# Mutations in a nanobody against a CZB domain-containing protein

The starting design is a 126-residue nanobody (VHH) that sits against its target, a CZB domain-containing protein from a Polyangiaceae bacterium, mainly through CDR2 and CDR3. All structures and binding effects described here are computed, and none is measured.

Target sequence: MKVDDAIAAHSKWKQRLKAYVDGSSKEKLSCDVVGKDDQCDLGRWLHSNDAKKLGAKAAELIPAHAEFHRCAADIVRCADHGKKAEAESKLAMGKDFSVVSAKVVTMLSALRAIMP

Starting design: QVQLVESGGGSVQAGGSLRLSCAASGNTFSDYAMGWFRQAPGKEREGVAALSSGGDYTYYADSVKGRFTVSLDNAKNTVYLQMNSLKPEDTALYYCAANEPGFDSNLLVYNPDYYWGQGTQVTVSA

The predicted pose of the binder on its target:
Amino acid sequence: MKVDDAIAAHSKWKQRLKAYVDGSSKEKLSCDVVGKDDQCDLGRWLHSNDAKKLGAKAAELIPAHAEFHRCAADIVRCADHGKKAEAESKLAMGKDFSVVSAKVVTMLSALRAIMP
Amino acid sequence: QVQLVESGGGSVQAGGSLRLSCAASGNTFSDYAMGWFRQAPGKEREGVAALSSGGDYTYYADSVKGRFTVSLDNAKNTVYLQMNSLKPEDTALYYCAANEPGFDSNLLVYNPDYYWGQGTQVTVSA
């Protein structure tokens, strides 16, 4: 698992969700898939023996990463049900997704410092 | 840039097996996340199976779990889709897709900006 790839992928989600909500995205997202933290390379790695050996920094990332996927799925669900204004509100600066996204990226950056 | 060529499609009766191949040129597959998509007549293109860059992780649509297996042969720069226990509803044009490296497990998500092959037809008779 390359931490820089995880940072890049998770950093792009805000733009992906914004495009999905405003209807300009060509992606076909599913809230059921987006909400699963194990449909993601980082999620698969976080539950591995290699991650467990890194201790608390990796362990703390598990619930933050799960919350990231939950918030993203909620925005997709809102968009799919025609609740565009609600989806935009959840995506806004200082709101649910933006807060947890910044947290995940910060925690990944800290994890990179202790990885080989 | 990568160019993708699918092969191995054909006709088979229900319960049968087929193996699709996707050969890449230009760059090595170890640098790309890879996916298989399919499109039945009158339906949207949907993700079927995916491989993370380097092949460490595989992902499957629920409709094919346990029946389809994606794998990578780095020496041949080729991704395979082994399709077992085929059903008539698996009939579709199957596409290979590639995307730049990243942790986006949603390689089962359709995106026209991926690198795409031309498709290979799979037809499953009842």
């Amino acid at each position: 698992m390359k931490v820089d790839d995880a940072i890049a992928a998770h950093s792009k989600w805000k733009q992906r969700l914004k495009a999905y909500v405003d209807g300009s995205s060509k992606e076909k997202l599913s809230c059921d898939v987006v909400g699963k933290d194990d449909q993601c390379d980082l999620g698969r790695w976080l539950h591995s023996n290699d991650a467990k050996k890194l201790g608390a920094k990796a362990a703390e990332l598990i619930p933050a990463h799960a919350e990231f996927h939950r918030c993203a799925a909620d925005i997709v669900r809102c968009a799919d049900h025609g609740k565009k204004a609600e989806a935009e509100s959840k995506l806004a600066m200082g709101k649910d997704f933006s807060v947890v996204s910044a947290k995940v990226v910060t925690m990944l950056s800290a994890l990179r410092a202790i990885m080989p | 840039q990568v160019q993708l060529v699918e092969s191995g499609g054909g006709s088979v009766q229900a319960g049968g097996s087929l193996r699709l191949s996707c050969a890449a040129s230009g760059n090595t597959f170890s640098d790309y996340a890879m996916g298989w998509f399919r499109q039945a007549p009158g339906k949207e293109r949907e993700g079927v199976a995916a491989l993370s860059s380097g092949g460490d992780y595989t992902y499957y649509a629920d409709s094919v779990k346990g029946r389809f297996t994606v794998s990578l042969d780095n020496a041949k720069n080729t991704v395979y889709l082994q399709m077992n226990s085929l059903k008539p509803e698996d009939t579709a044009l199957y596409y290979c897709a590639a995307n730049e490296p990243g942790f986006d497990s949603n390689l089962l998500v359709y995106n026209p900006d991926y690198y795409w092959g031309q498709g290979t037809q799979v037809t499953v008779s009842a």

Residues are numbered sequentially along each chain, without an antibody numbering scheme. In CDR2, Y57 rests against the target's helical residues D41, R44 and W45, the backbone of T58 hydrogen-bonds to R44, and Y59 hydrogen-bonds to D41. In CDR3, D104 forms a salt bridge with target R16, S105 meets C40, and V109, N111 and P112 lie along the target loop from K26 to L29. Framework residue E44 pairs with target K28. The starting design is the first lead, and each variant is made from the current lead and compared with it.

1. After Y57I/P112L, the binder is predicted to hold on to the target more loosely than the starting design does. In the lead, Y57 of CDR2 covers target D41, R44 and W45, and P112 of CDR3 rests against K26. The variant cannot be placed reliably, so its contacts are unknown. Losing either the aromatic face or the proline's rigidity could be responsible, and both residues are restored.

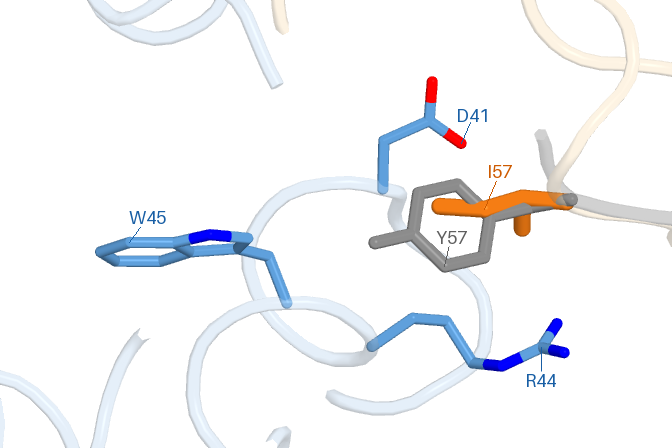
Y57I overlaid on the earlier pose near target D41, R44 and W45, with the old side chain gray, the new one orange and target residues blue. Each close-up shows one of several predicted models, with close polar atoms joined by dashes; a bond that most other predictions lack is treated as absent in the text.

2. As a result of G102P, predicted affinity increases. Glycine at this CDR3 position only grazes target D5 and A9, whereas proline sits against A8, and binder D113 gains contact with target K26. The ring probably stiffens the loop while offering a small nonpolar surface suited to an alanine-bearing helix face. This variant becomes the current lead.

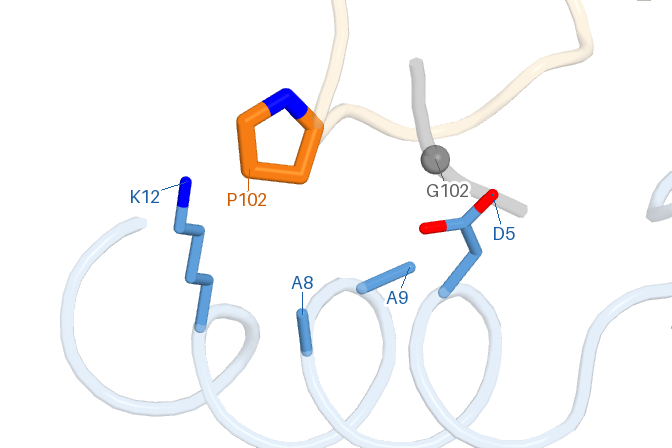
G102P with target D5, A8, A9 and K12.

3. V109M leaves the modelled hold on the target tighter. In CDR3 of the current lead, V109 contacts only target L29, while methionine also reaches V33 and V34. A longer, flexible nonpolar chain appears to cover this hydrophobic patch better, outweighing the loss of the contact between binder D113 and target K26. M109 is carried forward.

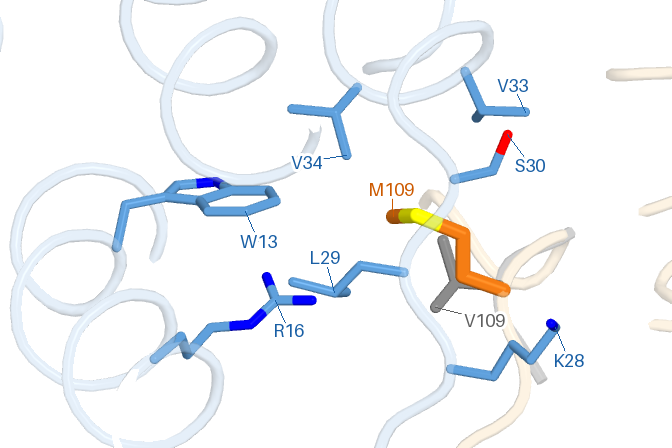
V109M with target residues including L29, V33 and V34.

4. After N106Q, the binder is expected to hold on far more loosely than the current lead does. N106 in CDR3 lies against target Q39 and hydrogen-bonds to its backbone, and with glutamine no dependable pose emerges. The amide is retained but extends one carbon further, which suggests that this site has little tolerance for extra length. N106 stays.

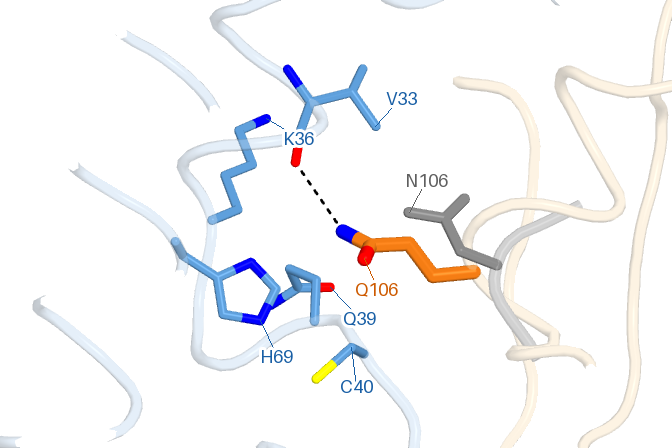
N106Q with target residues including K36, Q39 and C40.

5. As a result of S52P/S105A/L108F/Y110R, computed affinity decreases sharply. In the current lead, S52 of CDR2 brushes target D41. In CDR3, S105 hydrogen-bonds to D41, L108 skims Q39, and Y110 lies against K28, joined to it backbone to backbone. The variant's placement is uncertain. It removes a hydroxyl and puts a positive charge near a target lysine, but the loss cannot be assigned to one mutation, and none is kept.

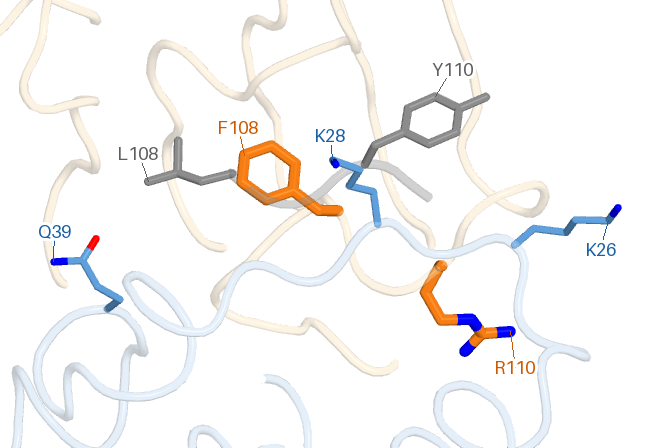
Y110R and L108F overlaid on the earlier pose, with target K26, K28 and Q39.

6. D56T leaves the predicted hold essentially as it was. Neither residue at this CDR2 position makes lasting contact with the target, which probably explains why removing the charge matters so little. The current lead keeps D56.

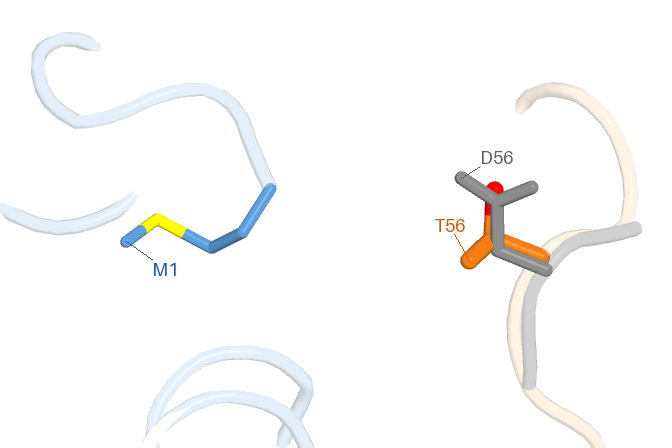
D56T with target M1.

7. After M109R, the binder is predicted to grip the target far more loosely. Methionine covers target L29, V33 and V34, whereas the arginine variant has no trustworthy pose. Both side chains are long, so the likely problem is the cost of placing a charge on a hydrophobic patch. M109 is retained.

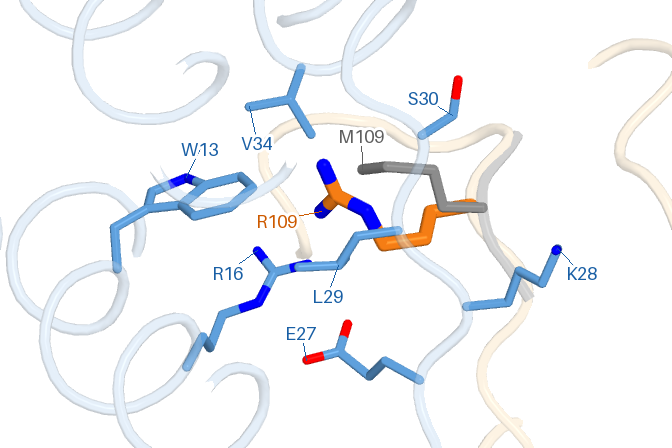
M109R overlaid on the earlier pose, with target residues including R16, L29 and V34.

8. With L108F alone, expected affinity falls steeply. Leucine makes only glancing contact with target Q39. Phenylalanine finds no consistent partner, and the adjacent binder residue M109 loses target V33. The bulkier ring may displace this part of CDR3. The mutation could therefore account for the result of variant 5, although it does not clear the other mutations there. L108 stays.

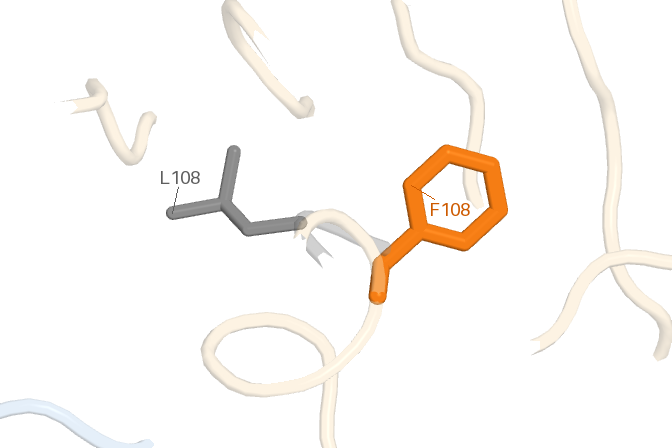
L108F with the old binder overlaid on the new pose and no target residue near enough to be drawn.

9. T58D/N99D/D104G/S105Q leaves the computed hold tighter. In CDR2, D58 keeps the backbone hydrogen bond to target R44 and adds a salt bridge with it. In CDR3, position 99 remains out of steady contact. G104 gives up the aspartate's contact with target C40 and lightly meets A9, K12, W13 and R16, while Q105 trades the serine's hydrogen bond to D41 for contact with W13. Binder P102 loses target A8. The new charge pair and the shift toward W13 are both plausible contributors, but neither is tested separately. All four mutations enter the current lead.

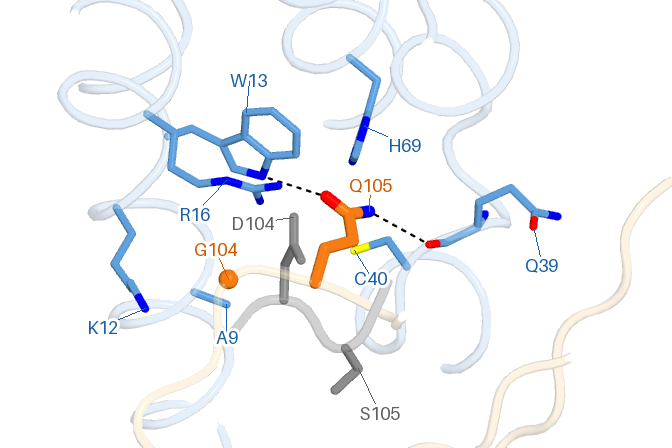
D104G and S105Q with the old binder overlaid on the new pose, showing target residues including K12, W13, R16 and C40.

10. After S52Y/Y57W/Y59K/N106S, the modelled binder holds on much more loosely than the current lead does, and its position becomes uncertain. In the lead, S52 is just within reach of target D41, Y57 covers D41, R44 and W45, and N106 bonds to the Q39 backbone. Y59 lies against Q39, C40 and R44 and hydrogen-bonds to both the side chain and backbone of D41. Larger rings may crowd CDR2, and lysine may be repelled by target R44, but these effects cannot be separated. The set is discarded.

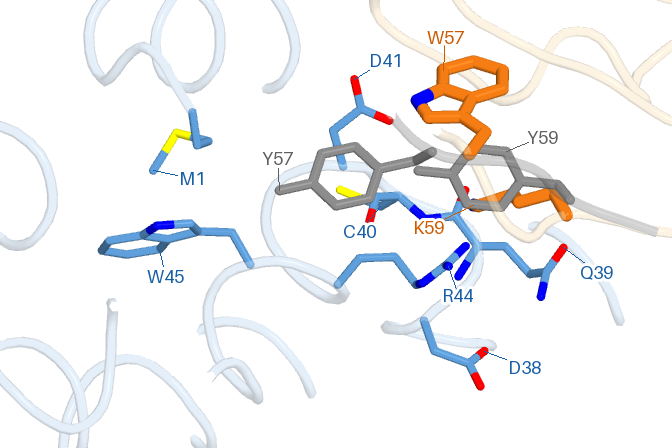
Y57W and Y59K overlaid on the earlier pose, with target residues including Q39, D41, R44 and W45.

11. As a result of Y57L, predicted affinity decreases. Leucine still contacts target D41 and R44 but no longer reaches W45. The tyrosine ring seems to span this surface better than a shorter aliphatic chain, a reading consistent with the isoleucine in variant 1. Y57 is kept.

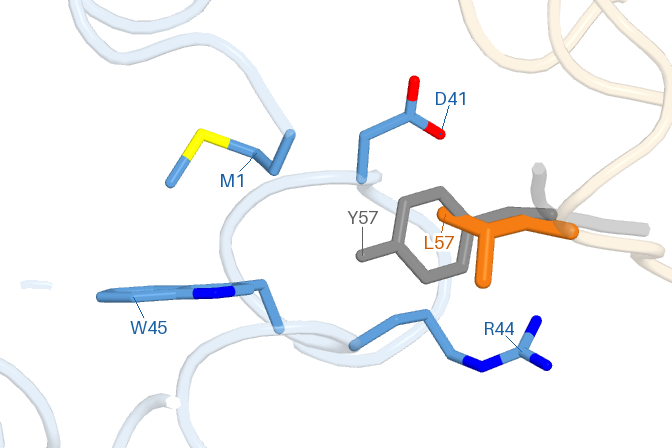
Y57L with target D41, R44 and W45.

12. D31S/N106T leaves the expected hold tighter. Position 31 in CDR1 has no persistent target contact before or after, and T106 preserves the asparagine's hydrogen bond to the backbone of target Q39. The contacts therefore do not explain the gain or show which mutation supplies it. They do indicate that a compact hydroxyl side chain is compatible with this bond. Both mutations are carried forward.

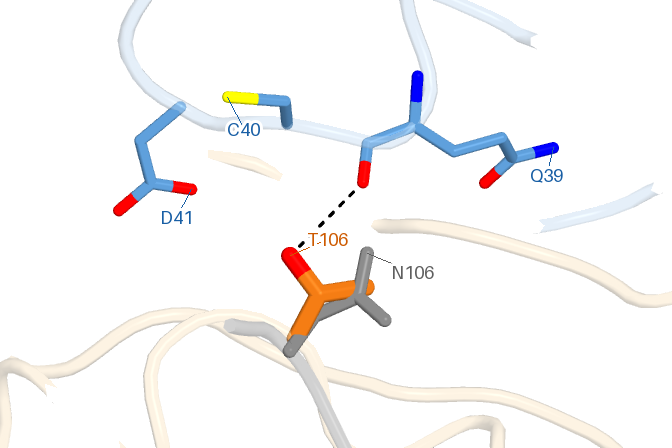
N106T with target Q39, C40 and D41.

13. After Y110N, the binder is predicted to hold on far more loosely. Asparagine keeps both the contact with target K28 and the backbone hydrogen bond to it, so the contacts leave the loss unexplained. The aromatic ring may cover the lysine's hydrocarbon chain more fully or help CDR3 keep its shape. Y110 stays.

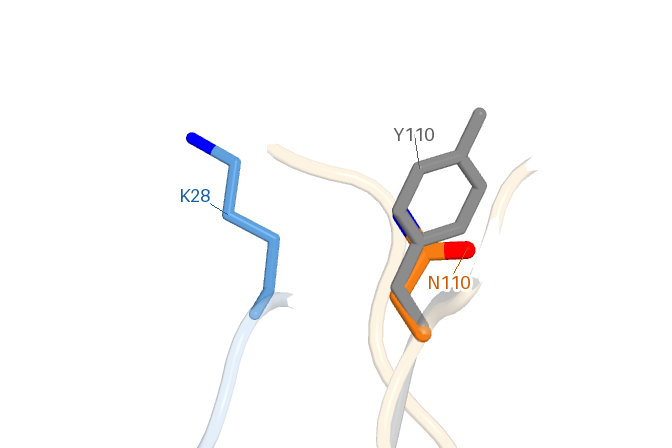
Y110N with target K28.

14. As a result of the reversion P102G, computed affinity decreases. In the current lead, proline lies against target D5, A8 and A9, and glycine maintains none of these contacts. This mirrors variant 2 and suggests that the ring's surface and rigidity remain useful after the neighboring changes. P102 is retained.

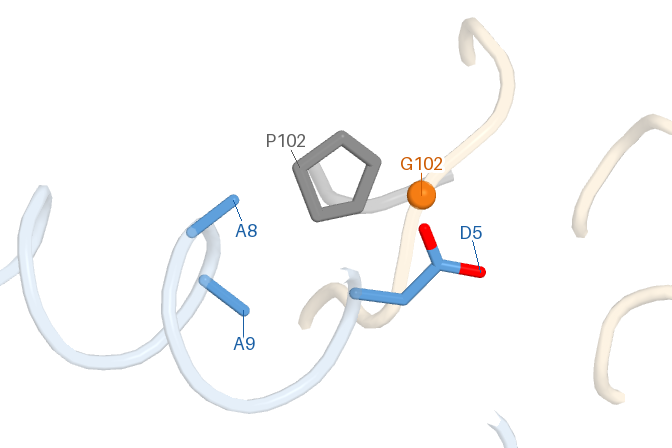
P102G with target D5, A8 and A9.

15. L108I leaves the modelled hold looser. Leucine only brushes target V33 and Q39, while isoleucine makes firmer contact with V33, so closer contact does not translate into a gain. Branching next to the backbone may strain the loop. Together with L108F, this suggests that the shape of leucine matters to CDR3, and L108 is kept.

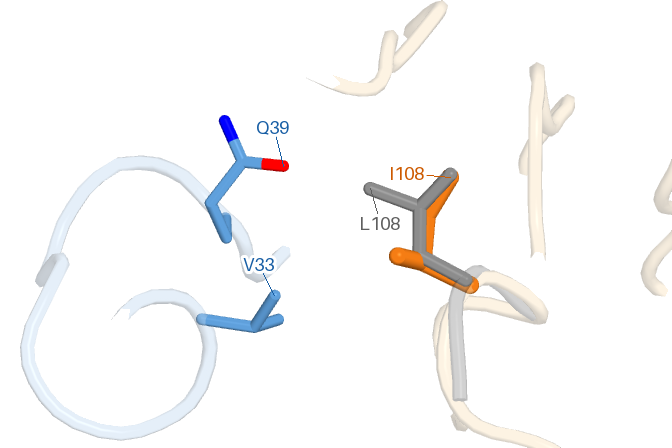
L108I with target V33 and Q39.

16. After Y110R/D113W, the binder is expected to hold on much more loosely, and no reliable pose is found. In CDR3 of the current lead, Y110 pairs with target K28 and D113 forms a salt bridge with K26. Adding a positive charge and removing a negative one probably both disfavor this lysine-bearing loop, although their shares are unknown. Neither is adopted.

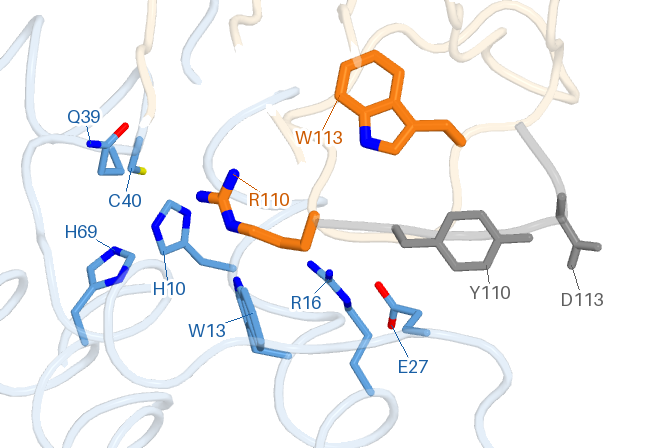
Y110R and D113W overlaid on the earlier pose, with target residues including W13, R16 and E27.

The best design overall is variant 12, which differs from the start by D31S/T58D/N99D/G102P/D104G/S105Q/N106T/V109M. Its predicted binding is far stronger than that of the starting design, and its interface is modelled with confidence.

Final design: QVQLVESGGGSVQAGGSLRLSCAASGNTFSSYAMGWFRQAPGKEREGVAALSSGGDYDYYADSVKGRFTVSLDNAKNTVYLQMNSLKPEDTALYYCAADEPPFGQTLLMYNPDYYWGQGTQVTVSA

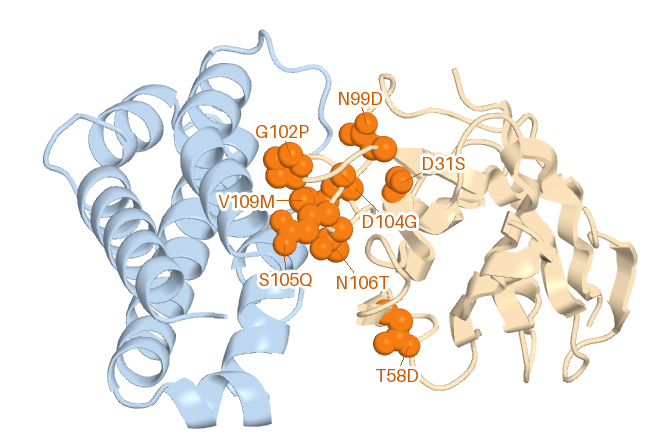
The final complex, with the target pale blue, the binder pale orange and side chains that differ from the start shown as orange spheres.

For this target, the predictions favor a CDR2 that presents tyrosine at 57 to target D41, R44 and W45, and a tyrosine at 59 that hydrogen-bonds to D41. An aspartate at 58 complements target R44, although it is tested only in combination, and framework D62 pairs with target K36.

In CDR3, they favor a rigid proline at 102 against target D5, A8 and A9, with F103 beside target K12, and a short polar residue at 106 that bonds to the Q39 backbone. Position 109 is best served by a long nonpolar chain over target L29, V33 and V34. Along the target's K26 to K28 loop, the favored arrangement is tyrosine at 110, followed by N111, P112 and an acidic residue at 113.

The predictions argue against leucine at 57, glycine at 102, glutamine at 106 and arginine at 109. They also argue against giving up the ring at 110 or exchanging L108 for phenylalanine or isoleucine, even where the contacts appear preserved or closer.